# Fitting an antibody to an acidic and hydrophobic site on a PqqD family chaperone

A site that sets carboxylates beside hydrophobic side chains poses two chemical problems. A binder has to cover the nonpolar surface while replacing the hydrogen bonds that nearby acids lose when water is displaced. The HPr-rel-A system PqqD family peptide chaperone from Oxalobacteraceae presents such a site, and the binder here is an antibody Fv. All structures and binding effects below come from computation, not measurement.

Target sequence: MKWRAIAGGSSMRNWGDEYVVYNPLSGDSHLLGLAGGQILLKLQQAPLDSKALMEQLATDWQFDSEQDAIAQIDALLTDLGALALIERA

Starting Fv: VH: QVQLVQSGAEVKKPGSSVKVSCKASGGNFLKSSTHWVRQAPGQGLEYLGYINPGFEKTNYNEKFKGRVTITADKSTSTAYMELSSLRSEDTAVYYCARGSPSDKGDGRNYWGQGTMVTVSS VL: DVVMTQSPLSLPVTLGQPASISCRSSQSLQFSPDINNLYWFQQRPGQSPRRLIYKASNRVSGVPDRFSGSGSGTDFTLKISRVEAEDVGVYYCMQSLESPRTFGQGTKLEIK

In silico complex, binder last:
Amino acid sequence: MKWRAIAGGSSMRNWGDEYVVYNPLSGDSHLLGLAGGQILLKLQQAPLDSKALMEQLATDWQFDSEQDAIAQIDALLTDLGALALIERA
Amino acid sequence: QVQLVQSGAEVKKPGSSVKVSCKASGGNFLKSSTHWVRQAPGQGLEYLGYINPGFEKTNYNEKFKGRVTITADKSTSTAYMELSSLRSEDTAVYYCARGSPSDKGDGRNYWGQGTMVTVSS
Amino acid sequence: DVVMTQSPLSLPVTLGQPASISCRSSQSLQFSPDINNLYWFQQRPGQSPRRLIYKASNRVSGVPDRFSGSGSGTDFTLKISRVEAEDVGVYYCMQSLESPRTFGQGTKLEIK
């Protein structure tokens, strides 16, 4: 199941290990942690599912297992969807 | 190379709380999980939970529901485990461990030296 | 919780002889056809545990090749082909398929 960023994308600024995100459709600002921000950036490039996100993140992140990684990514995708920053593709 | 250094031994009374620290050096603190495991004297290993500080996600063994809290401070690369409402059966050595199997890596993980927590009246 | 049962719990072995430790889980640990979420750890006297085997059969880098893991589903085995004095300690299996992660009771390996 793929996700995509909202139409037009969100404005994002990296501040160390956090991201400040402005959603132009809602007018809301959000503070995301490192993983949430990186996932949102990747989704702004292309629609991806949790497995593809795991594979892209694995070049840099150390996951305990594929099962743990997918579960953590799915939880973040749900959170980002609830913030209206991403939607089902 | 990853090194994990834990806080020193603690003696606590029943009903109190303990907070054990685990400072990491080497590796990338935010991009891997810190796990907590305990071992009562003469007994086996028991899993408590983990935190992934970059995902800001935790997982807890439900046996300790409401009594265990795992946190991380990214500015100091330190994970913490707090256990509340202590009982005599919580007397144990508490370990932190970091790292995960990598499909392309060497399979290593890293453990702290352990922190003895003694709960006695 | 997934129950992990080790056998034997005490394992006296003559130096140079093989040793075998069994681990059984109360449910299958198979995540996918090639992946079983079963791990083996060694704890030498007075030391923290260390991982020996990951995903049932993969030896951690730096672990001697006399250690091998095998099995799938619910039945797993750790073998030491020729026991050395440094192998004294307690061996634990662990599953990581279901939350919470659970360990076997441990097998104490001693030189007789």

Numbering runs sequentially along each chain, following no antibody scheme. Antibody residues are marked VH or VL, and unmarked residues belong to the target. Each design is made from the parent, the best design so far.

## The acidic surface at Asp64 and Asp79

The first design changes VH serine 33 to arginine and VH histidine 35 to lysine. Both original residues hydrogen-bond to Asp64. Relative to the parent, the pair makes the predicted interaction far weaker, and no reliable bound structure emerges. Although their charges complement aspartate, the longer side chains may not fit.

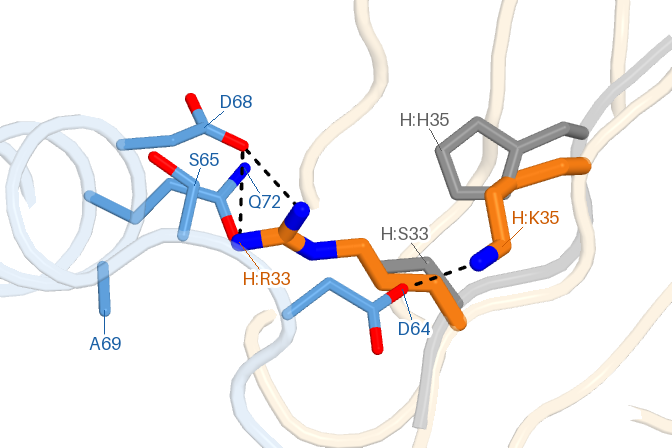
VH serine 33 to arginine and histidine 35 to lysine near Asp64 and Asp68, with old side chains gray, new ones orange and target residues blue. Here and below, any dashes link polar atoms that lie close in one sampled model; the text follows the consensus of the predictions, so the two can differ.

Next, VH lysine 57 to arginine alters a residue that touches Leu76 and forms a salt bridge with Asp79. The mutation is predicted to improve binding, and this design becomes the parent. Arginine keeps the bridge and rests against Ala75, where its broad guanidinium group may fit better.

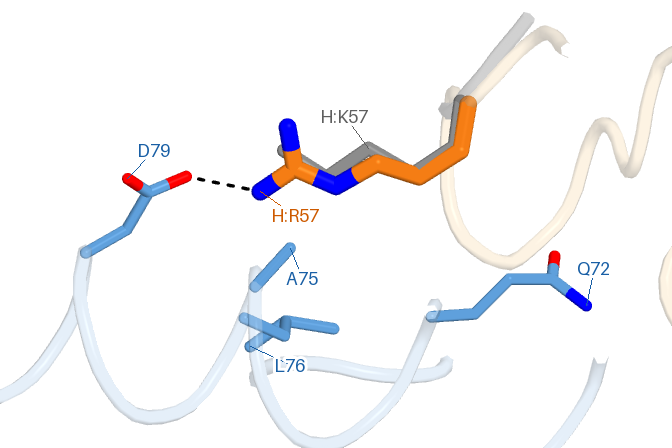
VH lysine 57 to arginine, with Ala75, Leu76 and Asp79.

## CDR-H3 and the surroundings of Glu66

VH proline 101 to alanine comes with VL phenylalanine 31 to tyrosine. The proline grazes Gln62, while the phenylalanine lies against Glu66 and Gln67. Binding is expected to increase, and both mutations are carried forward. Tyrosine keeps the ring contacts, and VH Ala101 and VH Ser102 gain main-chain hydrogen bonds with Phe63. Removing proline frees a backbone NH and tyrosine adds a hydroxyl, so either could contribute.

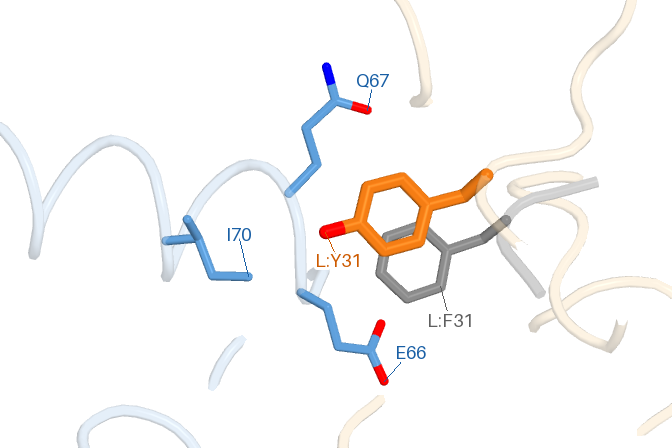
VL phenylalanine 31 to tyrosine, with Glu66, Gln67 and Ile70.

The next design combines VH serine 100 to asparagine with VL lysine 55 to threonine. The serine touches Gln62 and hydrogen-bonds to the Phe63 backbone, and the lysine pairs with Glu66. The variant is computed to be affinity-enhancing and becomes the parent. Both polar links disappear, though asparagine still touches Gln62. VL Ile35 now meets Glu66, and VH Arg57 shifts from Ala75 to Gln72. These exchanges do not clearly explain the gain.

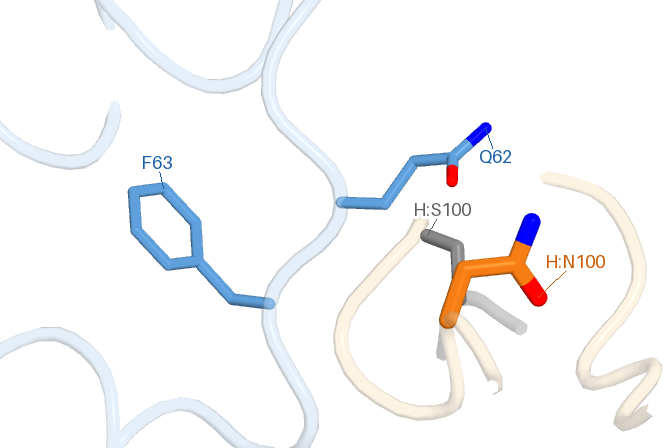
VH serine 100 to asparagine, beside Gln62 and Phe63.

VH serine 102 to aspartate is paired with VL tyrosine 31 to phenylalanine. The serine bonds to the Phe63 backbone and touches Ser65, while the tyrosine covers Glu66 and Gln67. Modelled recognition of the target is much poorer than in the parent. The ring contacts survive, but aspartate loses the backbone bond. Its charge or the missing tyrosine hydroxyl could be responsible.

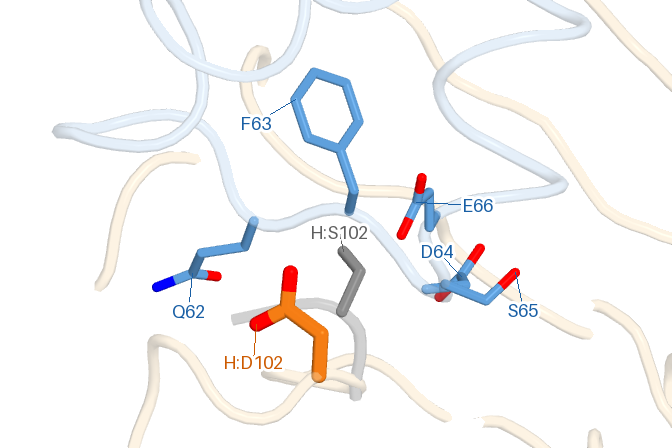
VH serine 102 to aspartate, along the stretch from Gln62 to Glu66.

## CDR-L3 and Asp68

VL glutamate 98 to threonine replaces a residue with no lasting target contact. In silico, affinity is on par with the parent, which is kept. Threonine makes no stable contact either, suggesting that this position is too peripheral for its charge to matter.

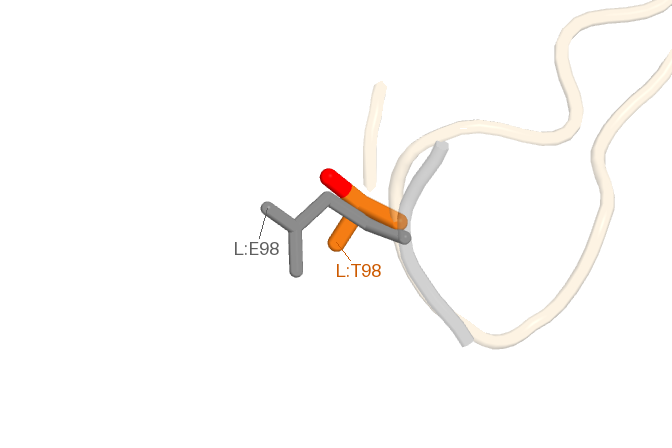
VL glutamate 98 to threonine, with no target residue near enough to draw.

The same mutation is then joined by VL arginine 101 to phenylalanine, at a position that forms a salt bridge with Asp68. Together they make the predicted interaction weaker. Phenylalanine touches Asp68 but cannot balance its charge, and VH Ala101 loses its bond to Phe63. Since threonine alone is neutral, losing the arginine is the likely cause.

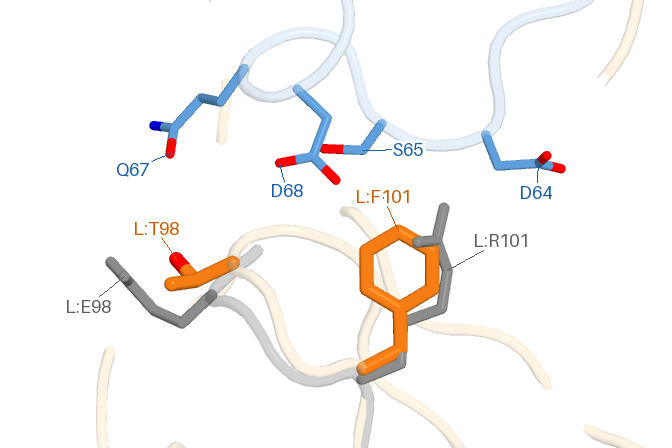
VL arginine 101 to phenylalanine and glutamate 98 to threonine near Gln67 and Asp68, with the parent overlaid on the new pose.

## The hydrophobic pocket and the interface rim

VH phenylalanine 55 to threonine accompanies VH arginine 57 to valine. The phenylalanine sits among Ala35, Ile39, Trp61, Phe63, Gln72, Ile73 and Leu76, and the arginine leans on Gln72. The pair is predicted to impair binding severely. The antibody docks differently, and neither new residue holds a contact. Threonine is plausibly too small for the pocket, though the two effects cannot be separated.

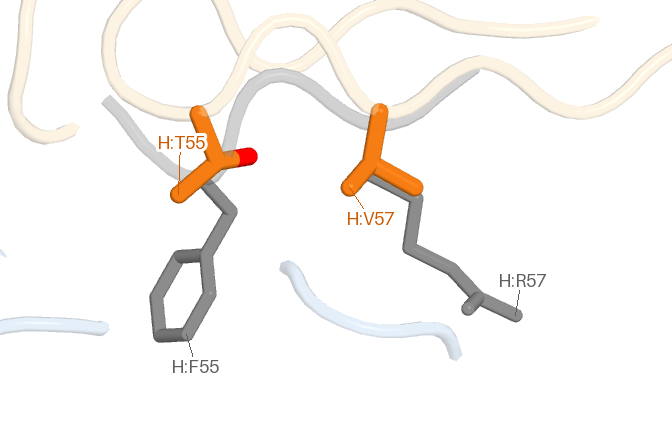
VH phenylalanine 55 to threonine and arginine 57 to valine, with the parent overlaid on the new pose and no target residue in range.

Another design changes VH serine 32 to alanine and VL leucine 97 to tyrosine. The serine touches Gln62, and the leucine backbone hydrogen-bonds to Gln67. Binding is expected to stay level, so the parent remains. Both contacts persist, probably because neither requires the original side chain.

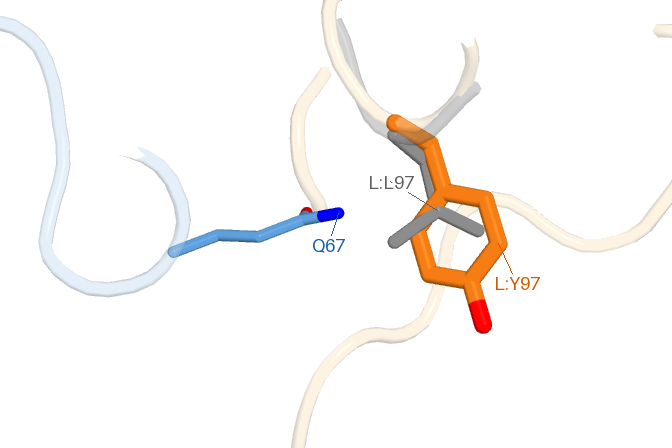
VL leucine 97 to tyrosine, beside Gln67.

VH asparagine 28 to serine shortens a CDR-H1 residue that has no regular partner on the target. The variant is computed to be affinity-preserving and is not adopted. Serine finds no partner either, consistent with a position outside the interface.

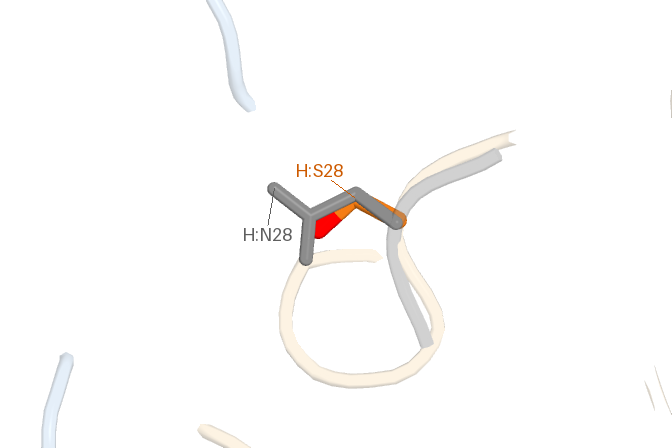
VH asparagine 28 to serine, with no target residue in range.

## The polar stretch from Gln62 to Asp68

VH glycine 99 to valine comes with VL asparagine 37 to isoleucine. The glycine brushes Gln62 and Asp64, and the asparagine hydrogen-bonds to Gln67. Predicted recognition is far poorer, and the complex cannot be modelled reliably. Valine may crowd the loop, while the isoleucine side chain cannot supply that hydrogen bond.

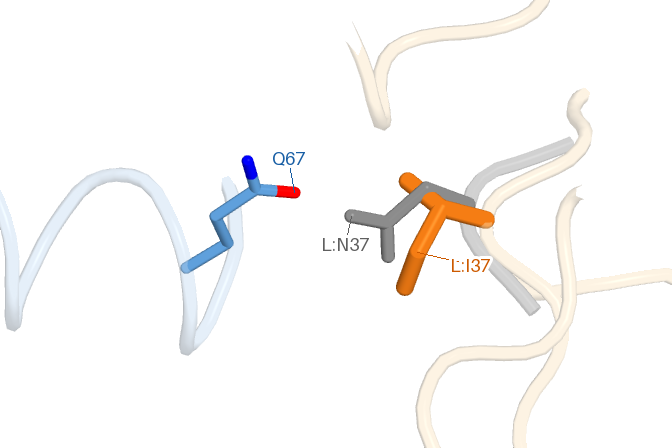
VL asparagine 37 to isoleucine beside Gln67, with the variant overlaid on the parent's pose.

VH asparagine 52 to lysine is combined with VH aspartate 103 to asparagine. The former position touches Gln72, and the latter has no persistent contact. In silico, affinity matches that of the parent, which stays. Lysine forms salt bridges with Asp64 and Asp68, while VL Arg101 switches from Asp68 to Asp64. The cost of stripping water from these charges may cancel the benefit of pairing them.

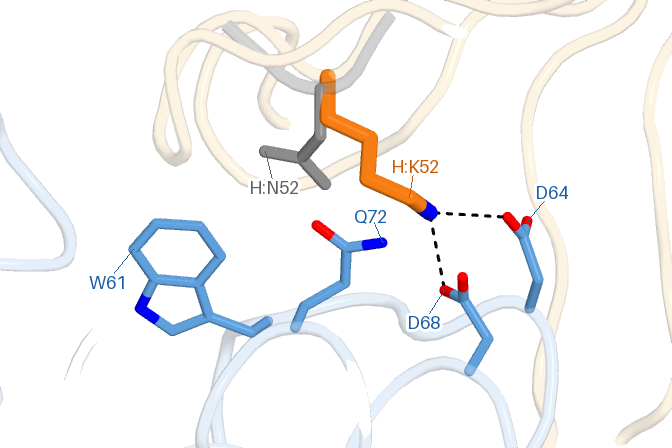
VH asparagine 52 to lysine, with Asp64, Asp68 and Gln72.

VL tyrosine 31 to serine removes the ring lying against Glu66 and Gln67. This mutation makes the modelled interaction weaker. Serine reaches only Gln67, VL Ile35 loses Glu66, and VL Asn37 loses its hydrogen bond to Gln67. Tyrosine therefore seems to support its neighbours' contacts as well as making its own.

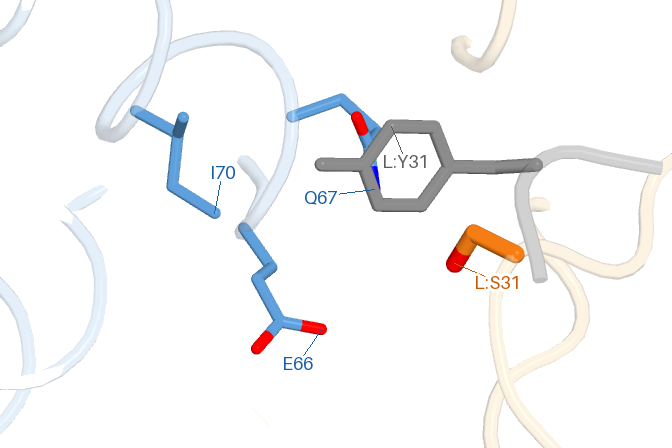
VL tyrosine 31 to serine, with Glu66, Gln67 and Ile70.

VH serine 32 to alanine is now paired with VH serine 102 to aspartate. The first serine meets Gln62, and the second meets Phe63 and Ser65. The pair is predicted to make little difference to binding and is not kept. Alanine still touches Gln62, but VH positions 101 and 102 lose their backbone bonds to Phe63. This tolerance suggests that aspartate alone does not explain its earlier result alongside VL Phe31.

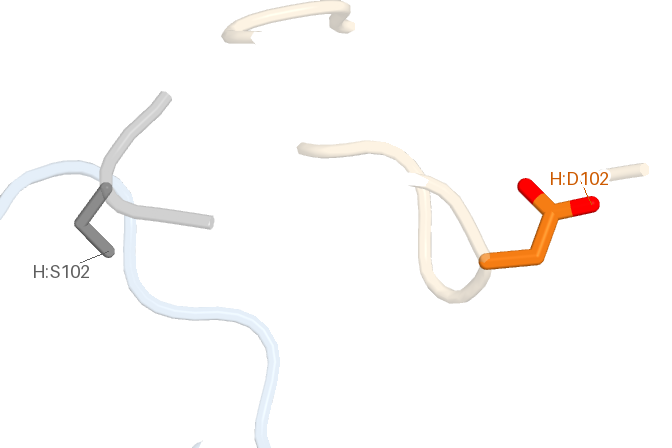
VH serine 102 to aspartate, with the parent overlaid on the new pose and no target residue close enough to draw.

In CDR-L1, VL isoleucine 35 to tryptophan accompanies VL tyrosine 39 to leucine. The isoleucine contacts Glu66, while the tyrosine only skims Asp64 and Ser65. Binding is expected to fall sharply. Tryptophan reaches both Ser65 and Glu66, whereas leucine has no stable contact. The contacts hardly explain so large a loss, though altered packing within the antibody might.

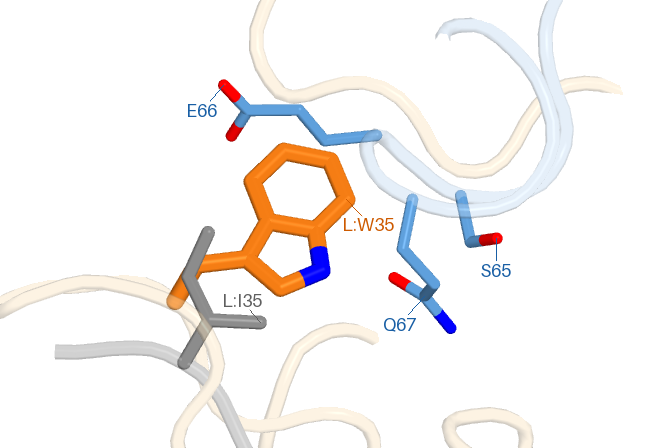
VL isoleucine 35 to tryptophan, with Ser65, Glu66 and Gln67.

## The CDR-H2 tip and the light-chain flank

VH glycine 54 to tyrosine is combined with VH phenylalanine 55 to aspartate. The glycine shares a main-chain hydrogen bond with Ala35, and the phenylalanine occupies the hydrophobic pocket. The variant is computed to be strongly affinity-lowering. In an altered binding arrangement, tyrosine touches Leu34 and Trp61, the backbone bond is gone, and aspartate has no steady partner. A carboxylate probably suits the pocket poorly, and replacing glycine may also strain the turn.

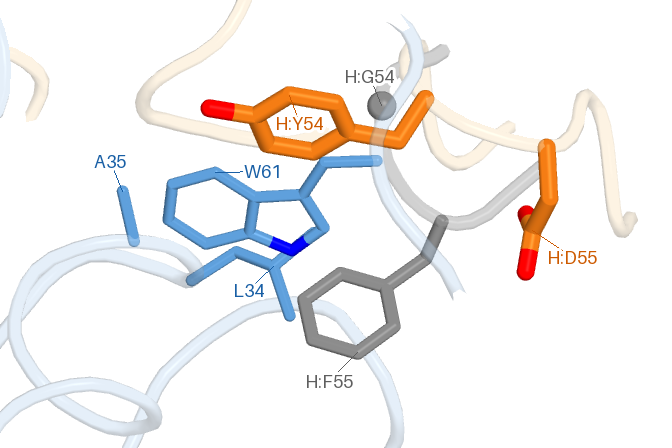
VH glycine 54 to tyrosine and phenylalanine 55 to aspartate near Leu34, Ala35 and Trp61, with the parent overlaid on the new pose.

VL tyrosine 31 to phenylalanine returns with VL leucine 97 to tyrosine. In the parent, the ring covers Glu66 and Gln67, and the leucine backbone bonds to Gln67. Modelled recognition is much poorer. Those contacts all remain, so they do not explain the decline. Both designs that restore VL Phe31 fare badly, while their companion mutations are tolerated elsewhere. This implicates the tyrosine hydroxyl, although its removal is never tested alone.

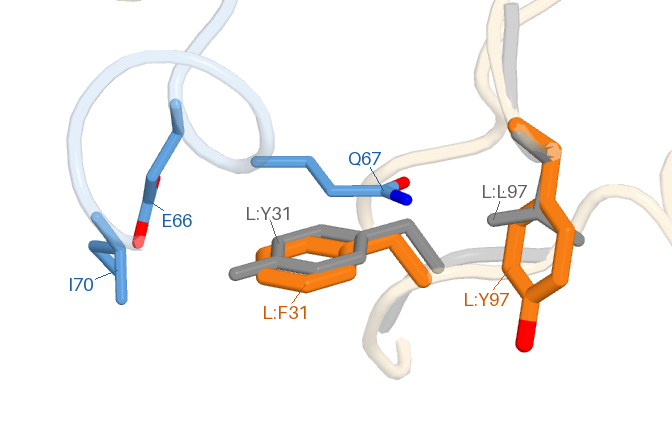
VL tyrosine 31 to phenylalanine and leucine 97 to tyrosine, with Glu66, Gln67 and Ile70.

VH serine 33 to glutamate and VH phenylalanine 55 to serine change a hydrogen-bond partner of Asp64 and the ring in the pocket. In silico, affinity declines steeply, and no dependable complex is found. Glutamate may repel Asp64, while serine would leave the pocket largely empty.

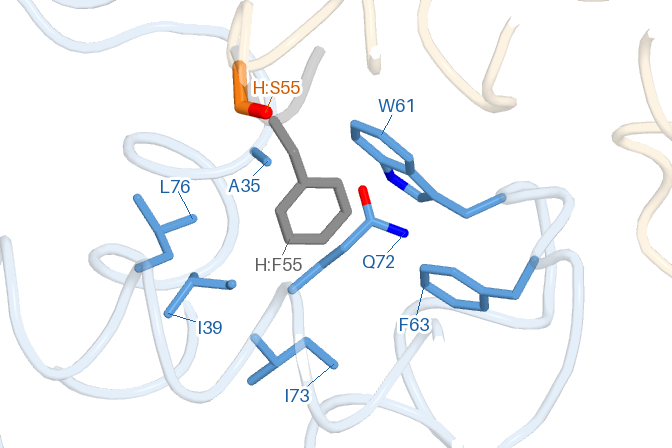
VH phenylalanine 55 to serine among Ile39, Trp61, Phe63, Ile73 and Leu76, with the variant overlaid on the parent's pose.

## The whole interface

The best design overall carries VH lysine 57 to arginine, VH serine 100 to asparagine, VH proline 101 to alanine, VL phenylalanine 31 to tyrosine and VL lysine 55 to threonine. It is predicted to bind far better than the starting Fv, and its interface is modelled with confidence.

Final Fv: VH: QVQLVQSGAEVKKPGSSVKVSCKASGGNFLKSSTHWVRQAPGQGLEYLGYINPGFERTNYNEKFKGRVTITADKSTSTAYMELSSLRSEDTAVYYCARGNASDKGDGRNYWGQGTMVTVSS VL: DVVMTQSPLSLPVTLGQPASISCRSSQSLQYSPDINNLYWFQQRPGQSPRRLIYTASNRVSGVPDRFSGSGSGTDFTLKISRVEAEDVGVYYCMQSLESPRTFGQGTKLEIK

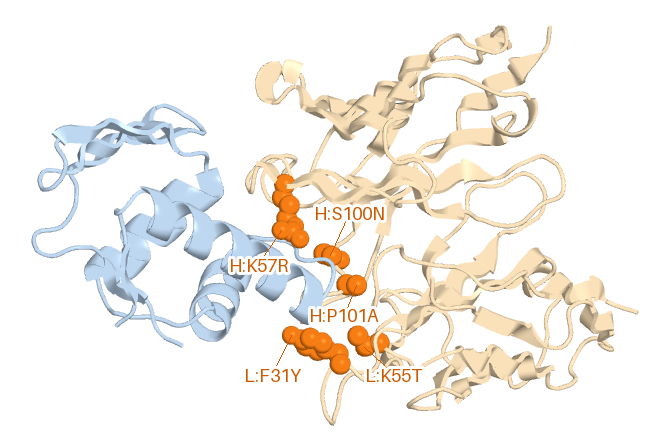
The final complex, with the target pale blue, the antibody pale orange and side chains that differ from the start as orange spheres.

The predictions favor a hydrophobic anchor with closely fitted polar contacts beside it. VH Phe55 fills the pocket next to VH Gly54, VH Ser33 and VH His35 hydrogen-bond to Asp64, and VL Arg101 supplies a positive charge for Asp68. Around Glu66 and Gln67, they favor a ring bearing a hydroxyl, VL Tyr31, supported by VL Ile35 and VL Asn37. Arginine is preferred to lysine at VH 57, while VH Asn100, VH Ala101 and VL Thr55 are supported only as parts of paired changes.

The predictions disfavor designs that put small or charged residues in the pocket, long charged ones in place of the Asp64 partners, or nonpolar ones in place of VL Asn37 or VL Arg101, though most of this evidence comes from double mutations. Peripheral changes at VH 28 and VL 98 offer little, and extra salt bridges do not by themselves raise predicted affinity, even on this acidic surface.